# Tuning an antibody Fv against a YopX domain protein

The target is a YopX protein domain-containing protein from *Ruthenibacterium lactatiformans*.

Target sequence: MKKLWKFEWDSDYAFIGGIFKATDEQIKNAIGKTIYLGEAEGKHSEVYGVLEENDIVLVSDNPIAVKIIPEFGYNPLGYISDEDV

Starting Fv, numbered sequentially along each chain: VH: QVQLVESGGGVVQPGRSLRLSCAASGFTFSDYGMHWVRQAPGKGLEWVAVITPKGLVEYYTDSVKGRFTISRDNSKNTLYLQMNTLRAEDTAVYYCARKISDKKRYNYTYLDVWGKGTTVTVSS VL: DIQMTQSPSSLSASVGDRVTITCRASQSIFGFLNWYQQKPGKAPKLLIYAASNLQSGVPSRFSGSGSGTDFTLTISSLQPEDFATYYCQQSKNYPWTFGGGTKVEIK

This is the structural model for those sequences.
């Protein structure tokens, strides 16, 4: 069952985030892994780091909200770098 | 002042169980991931386990998977390590440590505060 | 798992010497490398995080460098209180792993 989540990284260089859909299991499997967002700022600056539990906040587990609200910004689960091997 | 104090170590026979505690004070315990690191006599540091701030995710080193369980009680500001089926190679000083994240440019993580350690000896 | 190879395993040096300790990762860890100091009978203490950032309260004679796979801890002028064992540790992937340690003895 997918839920609606918010991802936020508030660094000195950028506020990077998104609203995305994932199951609890997908969230658990991602926390603690390194993600690589590439040149997210368009300034040839690489953005990467370890995805921490507190970087992701549950927005809603309501099925209607999950269906209606679109994803936007970054879904960090698509950028896990240690799986590129 | 930020402080971590381990307890619960002792001498036990192989195959037995032991539960370590780590009491935290001087910071908001529930905001931080917590780790166990051990050191066998005369040997280097070995990372054992981590638990995330709310307890959602745990990781373990391979040699303890299935035998050790890390847990936390945020209402008591206490970290635990349940050690089952103890072996001689588990003999070590066990440290608890607080993980911190540096979010300036990259989300780097490190262990900034360590307890004094508690000694576990597994022998016949 | 990511193996950390630390060298030398021990060294002896005089007060005032420049000391260099190296650490190599079995695969790229970007800058996810920390250095810890441990004195006999004491818990480890963080010295450097993210390869090159000095932890608060650590003397400026300590410095770190490197990225990718090769990292260096340097003590520019060794002091008597620097007698300790030094460990590198990668924080890119779980399980986290430490180097084997470098014992620094002062002549």
């Amino acid at each position: 069952m997918k839920k609606l989540w918010k991802f936020e990284w508030d660094s000195d260089y950028a506020f990077i985030g998104g609203i995305f859909k994932a199951t609890d299991e997908q969230i658990k499997n991602a926390i603690g892994k390194t993600i690589y967002l590439g040149e997210a700022e368009g300034k040839h600056s690489e953005v990467y780091g370890v995805l921490e539990e507190n970087d992701i906040v549950l927005v809603s587990d309501n099925p209607i909200a999950v269906k209606i609200i679109p994803e936007f910004g970054y879904n960090p689960l698509g950028y896990i770098s240690d799986e590129d091997v | 002042q930020v402080q971590l104090v381990e307890s619960g170590g002792g001498v036990v026979q192989p195959g037995r169980s032991l539960r370590l505690s780590c009491a935290a004070s001087g910071f908001t315990f529930s905001d931080y991931g917590m780790h166990w690191v051990r050191q066998a006599p005369g040997k280097g540091l070995e990372w054992v386990a981590v638990i995330t701030p709310k307890g959602l995710v745990e990781y373990y080193t391979d040699s303890v998977k299935g035998r050790f369980t890390i847990s936390r009680d945020n209402s008591k500001n206490t970290l635990y390590l349940q050690m089952n089926t103890l072996r001689a190679e588990d003999t070590a000083v066990y440290y608890c440590a607080r993980k911190i994240s540096d979010k300036k440019r990259y989300n780097y993580t490190y262990l900034d505060v360590w307890g004094k350690g508690t000694t576990v000896t597994v022998s016949s | 798992d990511i193996q950390m190879t630390q060298s030398p395993s021990s060294l002896s040096a005089s007060v005032g010497d420049r000391v260099t300790i190296t650490c190599r990762a079995s695969q790229s860890i970007f800058g996810f490398l920390n250095w810890y100091q441990q004195k006999p009978g004491k818990a480890p203490k963080l010295l450097i995080y993210a390869a090159s950032n000095l932890q608060s309260g650590v003397p400026s004679r300590f410095s770190g460098s490197g990225s990718g796979t090769d990292f260096t801890l340097t003590i520019s002028s060794l002091q008597p209180e620097d007698f300790a064992t030094y460990y590198c540790q990668q924080s890119k992937n779980y399980p986290w792993t430490f180097g084997g340690g470098t014992k620094v003895e002062i002549k």

All structures and binding effects described here are computed estimates that only experiments could confirm.

## CDR-H3 and the acidic residues opposite

The first variant puts histidine in place of H:Lys104 and ranks level with the starting design, which remains the incumbent. (H: and L: mark the antibody's heavy and light chains; residues without a prefix are the target's.) The lysine rests against Asp12 in a target loop, and histidine keeps that contact while adding a hydrogen bond. Nearby, H:Ser101 picks up a hydrogen bond to Glu52. The new bonds may simply offset the weaker positive charge beside an aspartate.

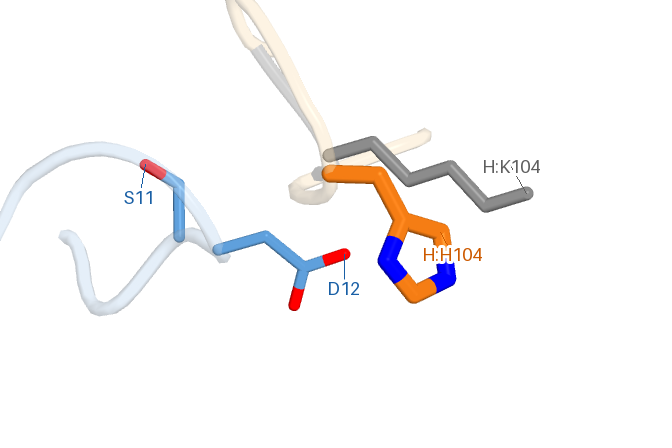
Histidine in place of H:Lys104 near Ser11 and Asp12, with the old side chain in gray, the new one in orange and target residues in blue. Only one of the repeated predictions is pictured each time, with dashes for its possible hydrogen bonds; the text follows the consensus of the predictions, so the two can differ.

With histidine for H:Tyr59, alanine for H:Ser101 and threonine for H:Asn107, the Fv is predicted to bind more weakly. The tyrosine hydrogen-bonds to the backbone of Ile31, which the shorter histidine only grazes. Threonine likewise gives up the asparagine's bond to the Val50 backbone and leans on Gly49, while alanine settles against Glu52. The lost backbone bonds are a plausible cause, though the swaps cannot be judged separately.

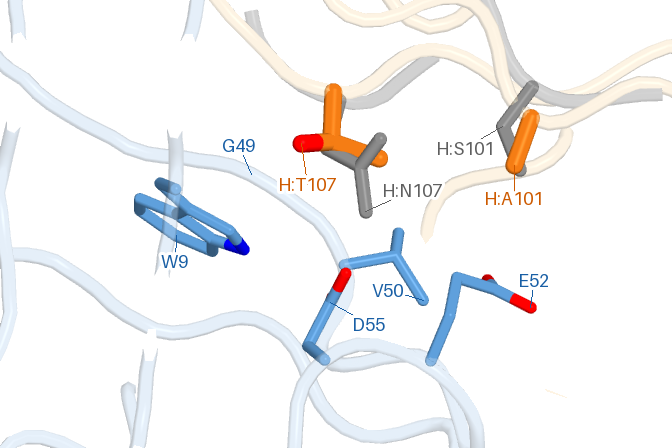
Threonine at H:107 and alanine at H:101, with Trp9, Gly49, Val50, Glu52 and Asp55.

## CDR-H2 and the Glu53 region

Lysine in place of H:Leu56, together with asparagine in place of H:Lys103, ranks far lower. The variant has no reliable docked position, so only the old contacts offer clues. The leucine lies against Lys28 and Glu53, with its backbone hydrogen-bonded to Glu53, and a lysine here could be repelled by Lys28. Asparagine, being neutral, cannot keep the salt bridge from H:Lys103 to Asp55. Either could be costly.

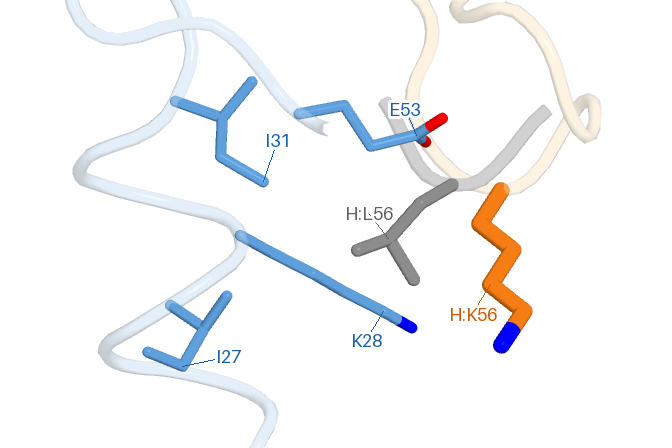
Lysine at H:56, overlaid on the earlier design's pose, with Ile27, Lys28, Ile31 and Glu53.

Next comes isoleucine in place of H:Val57, and predicted binding is far weaker. Valine nestles against Lys28 and Ile31, whereas the isoleucine variant cannot be placed on the target with confidence. The side chains differ by a single carbon, which suggests a snug fit, although the contacts show no specific clash.

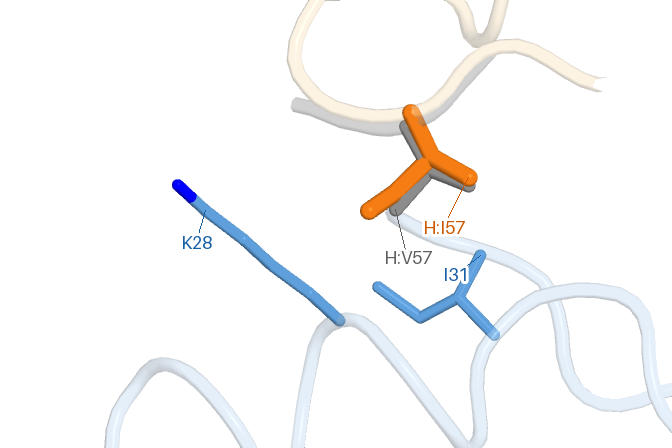
Isoleucine in place of H:Val57, beside Lys28 and Ile31.

Arginine in place of H:Pro53 drops the Fv far down the ranking. Proline sits against Glu53 and Asn54, and with arginine the binding geometry becomes uncertain. A positive charge might seem suited to this acidic neighborhood, but proline's compact ring probably helps shape the turn that presents CDR-H2 to Glu53.

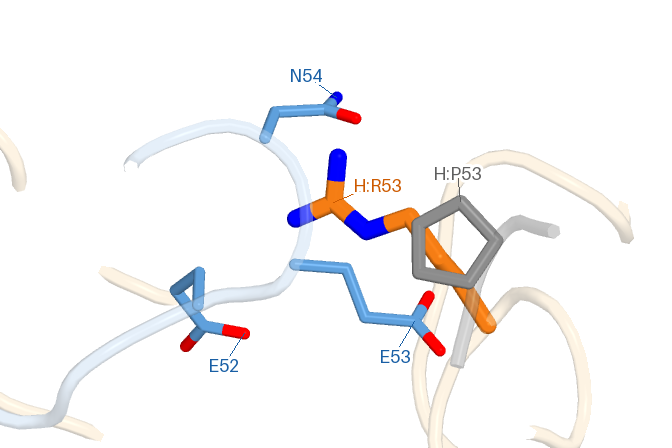
Arginine in place of H:Pro53, with Glu52, Glu53 and Asn54.

## CDR-H3 between Tyr48 and Asp55

A variant with arginine for H:Lys103 and aspartate for H:Asn107 ranks about the same as the incumbent and is not kept. Arginine preserves the salt bridge to Asp55. Aspartate trades the Val50 backbone bond for contact with Trp9 and brings its negative charge close to Glu52 and Asp55. Elsewhere, H:Ser101 bonds to Glu52 and H:Pro53 leaves Asn54. The charge repulsion looks unfavorable, yet the pair of swaps is tolerated.

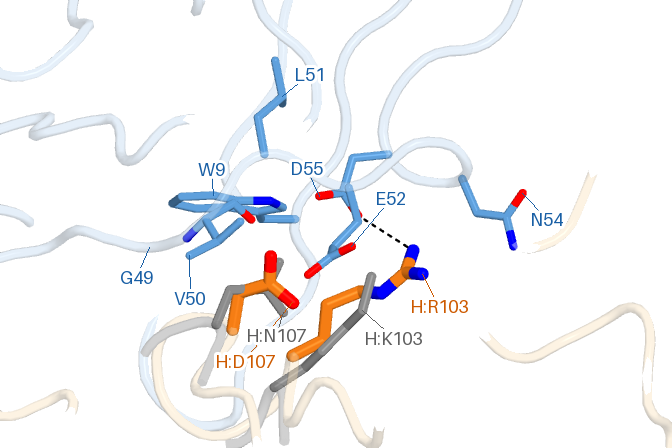
Aspartate at H:107 and arginine at H:103, with Trp9, Gly49, Val50, Glu52 and Asp55 among the residues drawn.

With arginine in place of H:Tyr106, the Fv is predicted to bind more tightly, and this becomes the incumbent. Tyrosine simply lies against Tyr48, on a target strand. Arginine keeps that packing and adds a hydrogen bond to the same residue, and its charge should suit the acidic surface. The shifts at H:Ser101 and H:Pro53 recur, but they also accompanied the previous, neutral result, so the arginine's own chemistry is the likelier explanation.

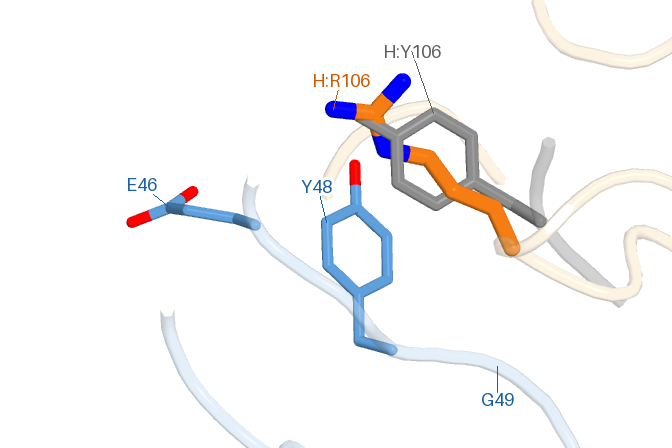
Arginine in place of H:Tyr106, near Glu46, Tyr48 and Gly49.

## Heavy and light loops across the central face

Glutamine for H:Leu56, arginine for H:Ser101 and isoleucine for L:Phe32 together rank far below the new incumbent. No convincing complex emerges. The leucine had packed against Lys28 and Glu53, the small serine had bonded to Glu52, and the phenylalanine ring had spread over Thr34, Tyr48, Gly49 and Val50. Isoleucine would cover that strand surface less well, and arginine may crowd the serine's site, but neither effect is isolated.

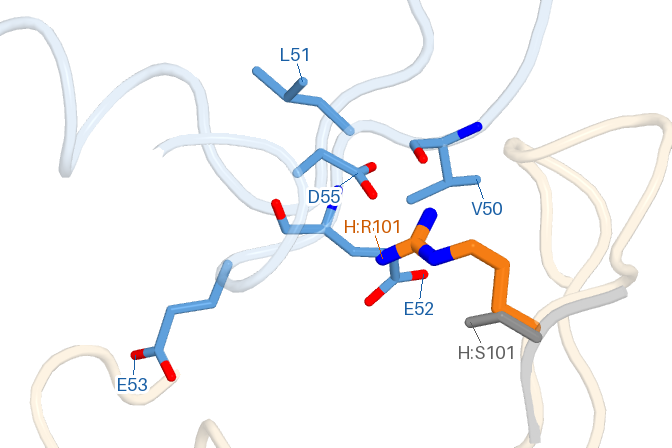
Arginine at H:101, superimposed on the earlier design's pose, with Val50, Leu51, Glu52, Glu53 and Asp55.

The next variant has arginine for H:Asp31, serine for H:Thr52 and arginine for L:Tyr94, and is predicted to bind far more weakly. Its placement is again unreliable. The aspartate only skimmed Asn54, but the threonine both touched and hydrogen-bonded to Glu53, and the tyrosine lay on Gly32. Serine lacks threonine's methyl group, and arginine at L:94 would put a positive charge near Lys33. Any of the swaps could contribute.

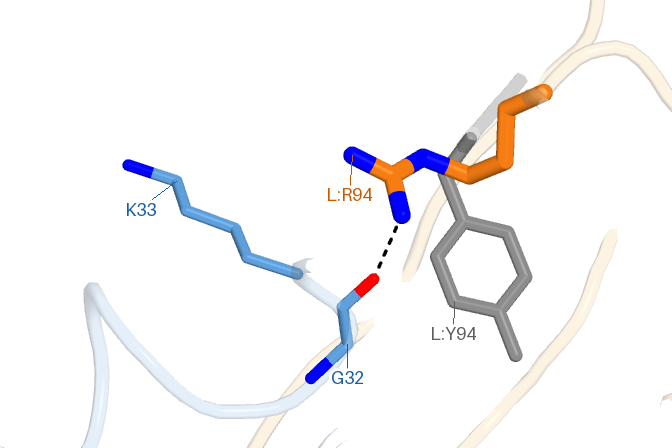
Arginine in place of L:Tyr94, beside Gly32 and Lys33.

Asparagine in place of H:Thr52, on its own, ranks far lower. The threonine's grip on Glu53 gives way to a complex that cannot be modelled with confidence. Asparagine can also donate hydrogen bonds, so the site appears to need threonine's particular reach and branched shape, a reading consistent with the serine variant.

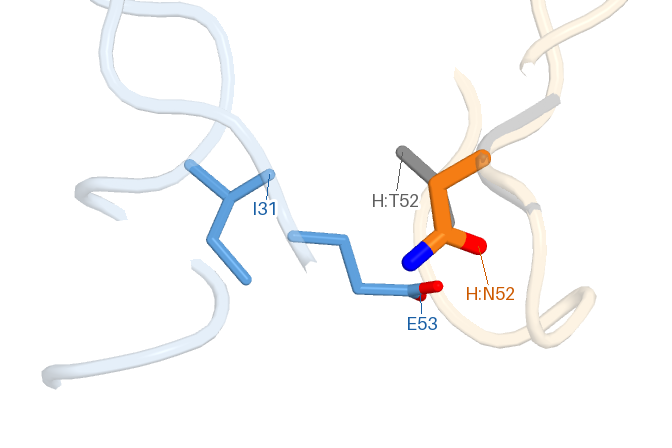
Asparagine at H:52, laid over the earlier design's pose, with Ile31 and Glu53.

Tryptophan in place of H:Gly33, combined with aspartate in place of H:Asn107, ranks higher, and both swaps carry forward. Glycine made no lasting contact, whereas the indole reaches from CDR-H1 to cover Ile31, Gly32 and Glu52, and hydrogen-bonds to Glu52. Residue H:107 leaves Trp9 and its bonds to Val50 and Asp55 to rest on Tyr48.

The surroundings adjust too. H:Lys104 gains a salt bridge to Asp10 and a backbone bond to Asp12, while H:Ser101 lets go of Glu52, H:Pro53 of Glu53 and H:Leu56 of Lys28. Filling empty space with tryptophan is an attractive explanation, but the aspartate may share the credit.

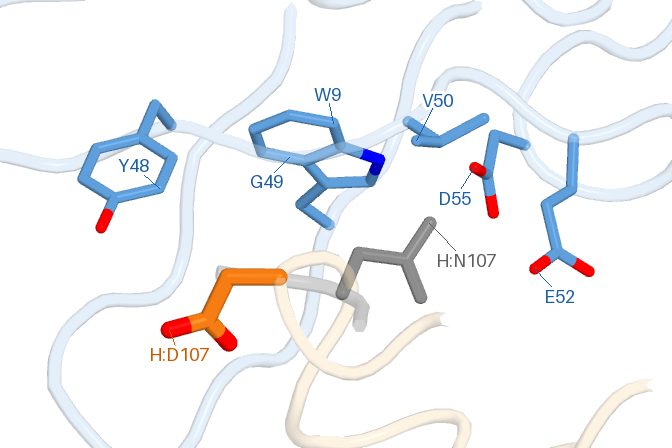
Aspartate in place of H:Asn107, with Trp9, Tyr48, Gly49, Val50, Glu52 and Asp55.

## The CDR-H3 tip and the light-chain side

Glutamine for H:Arg105, serine for H:Thr109 and tyrosine for L:Asn93 give much weaker predicted binding. In the incumbent, the arginine lies along Asp12 and Tyr13, the threonine touches Val50, and the asparagine just brushes Asp82. The variant finds no dependable position. Losing charge near Asp12 or adding bulk near the target's acidic tail could each be responsible.

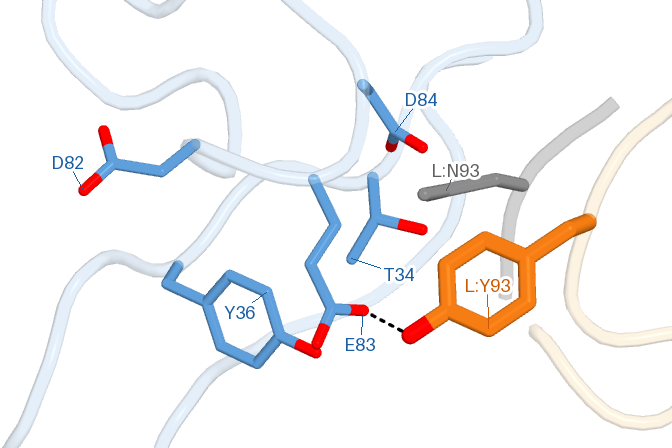
Tyrosine in place of L:Asn93, with Thr34, Tyr36, Asp82, Glu83 and Asp84.

A variant carrying isoleucine for H:Arg105, tryptophan for L:Phe32 and phenylalanine for L:Tyr94 ranks far lower. The new light-chain rings touch the same residues as the old ones, but isoleucine loses hold of Asp12 and Tyr13. Its neighbors loosen as well: H:Lys104 loses its packing on Asp10 and backbone bond to Asp12, and H:Arg106 comes off Gly49. That pattern points toward H:105, without clearing the aromatic swaps.

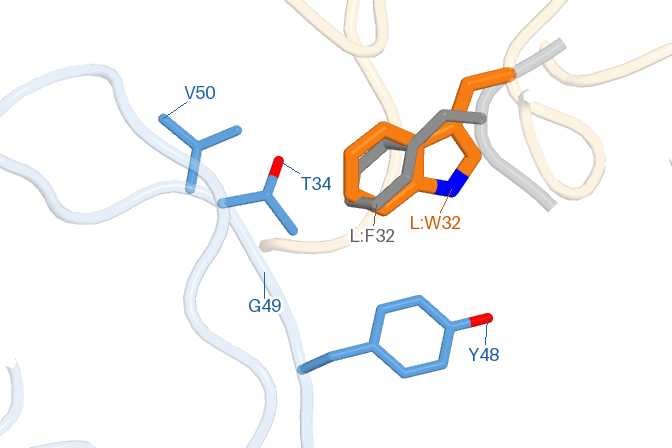
Tryptophan in place of L:Phe32, with Thr34, Tyr48, Gly49 and Val50.

Serine in place of H:Thr109, now alone, leaves predicted binding essentially unchanged, and the incumbent stands. The smaller side chain hardly reaches Val50, so that contact seems dispensable. The earlier drop with this serine therefore probably came from its companion swaps or from the combination.

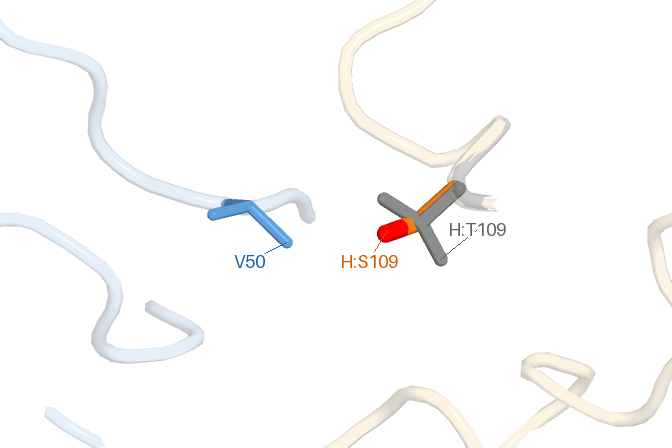
Serine in place of H:Thr109, beside Val50.

## The loops flanking the central face

Glycine in place of H:Lys54 makes no real difference to the ranking and is set aside. The lysine's packing on Glu53 and hydrogen bond to Asn54 disappear, but the backbone bond to Glu53 survives, and L:Lys92 gains a bond to the Ser81 backbone. The main chain appears to do the useful work at H:54.

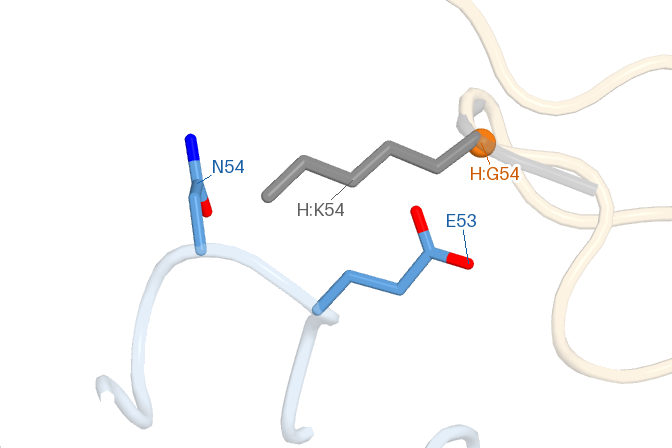
Glycine in place of H:Lys54, with Glu53 and Asn54.

The same glycine for H:Lys54, joined by leucine for L:Phe30 and glycine for L:Ser91, is predicted to bind more tightly and takes over as the incumbent. H:Gly54 again keeps its backbone bond. Leucine retains Tyr36 and Tyr48 but gives up the phenylalanine's contacts with Thr34 and Ser81. L:Gly91 faintly touches Val50, where serine had no persistent partner, and H:Leu56 stops packing against Glu53.

Since H:Gly54 alone was neutral, the gain presumably involves the light-chain swaps. The contacts do not explain it, though smaller side chains might let the loops seat more comfortably.

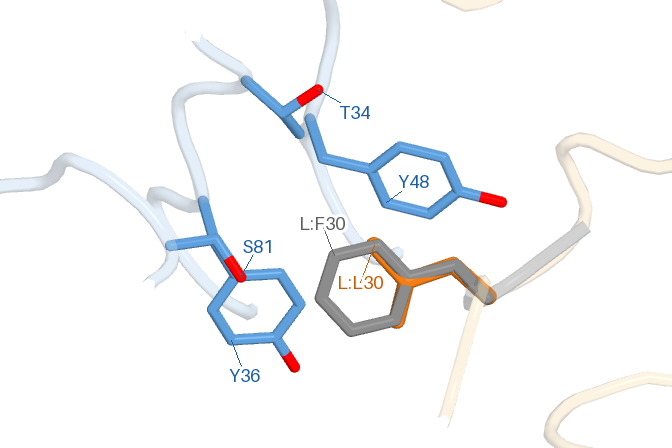
Leucine in place of L:Phe30, with Thr34, Tyr36, Tyr48 and Ser81.

With lysine in place of H:Arg105, the Fv ranks lower. Arginine lies against Asp12 and Tyr13 and hydrogen-bonds to Tyr13, whereas lysine forms only a salt bridge with Asp12. H:Lys104 also loses its bonds to the Asp10 and Asp12 backbones, and H:Trp33 its bond to Glu52. Charge alone seems insufficient: the broad guanidinium group probably steadies the loop tip, which also fits the glutamine and isoleucine variants.

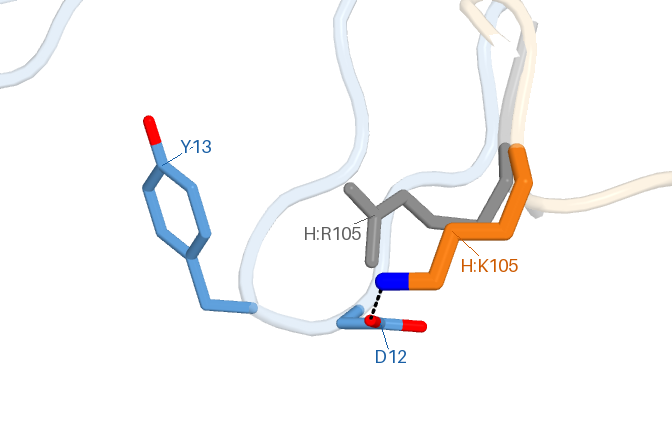
Lysine in place of H:Arg105, with Asp12 and Tyr13.

## What the target wants from a binder

The best design overall carries H:Trp33, H:Gly54, H:Arg106, H:Asp107, L:Leu30 and L:Gly91. It ranks far above the start, and its interface is predicted with confidence.

Its sequence: VH: QVQLVESGGGVVQPGRSLRLSCAASGFTFSDYWMHWVRQAPGKGLEWVAVITPGGLVEYYTDSVKGRFTISRDNSKNTLYLQMNTLRAEDTAVYYCARKISDKKRRDYTYLDVWGKGTTVTVSS VL: DIQMTQSPSSLSASVGDRVTITCRASQSILGFLNWYQQKPGKAPKLLIYAASNLQSGVPSRFSGSGSGTDFTLTISSLQPEDFATYYCQQGKNYPWTFGGGTKVEIK

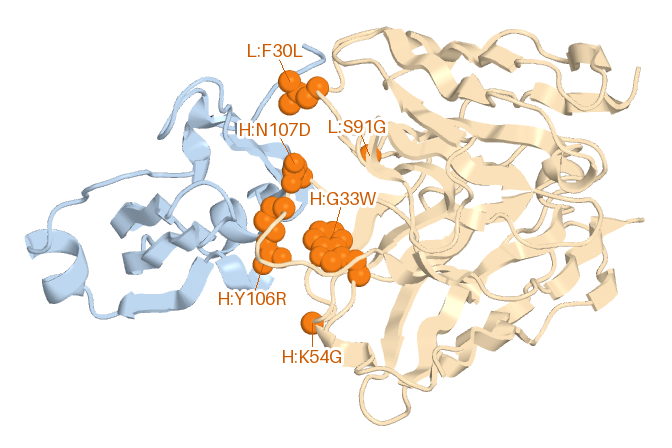
The final complex, with the target in pale blue, the binder in pale orange and side chains that differ from the start as orange spheres.

The predictions favor well-placed basic residues in CDR-H3. In the best design, H:Arg106 forms salt bridges with Glu52 and Asp55 and a backbone bond with Val50, while H:Lys99 also pairs with Glu52. H:Lys104 engages Asp10, and the Asp12–Tyr13 loop prefers arginine at H:105.

Around Glu53 and Ile31, the models favor keeping H:Thr52, H:Pro53 and the compact H:Val57, along with the backbone bonds from H:54 and H:56. Aromatic side chains accompany the best results here, with H:Trp33 covering Ile31 and Gly32 and H:Tyr59 bonding to the Ile31 backbone. On the strands, L:Phe32 spans Thr34 and Tyr48 through Val50, L:Tyr94 rests on Gly32, and leucine suffices at L:30, though these preferences come from combined swaps.

The side chains at H:54 and H:109 can shrink at little predicted cost. What the predictions argue against is enlarging or reshaping H:52, H:53 or H:57, replacing H:Arg105, and assuming that any positive charge will suit an acidic target.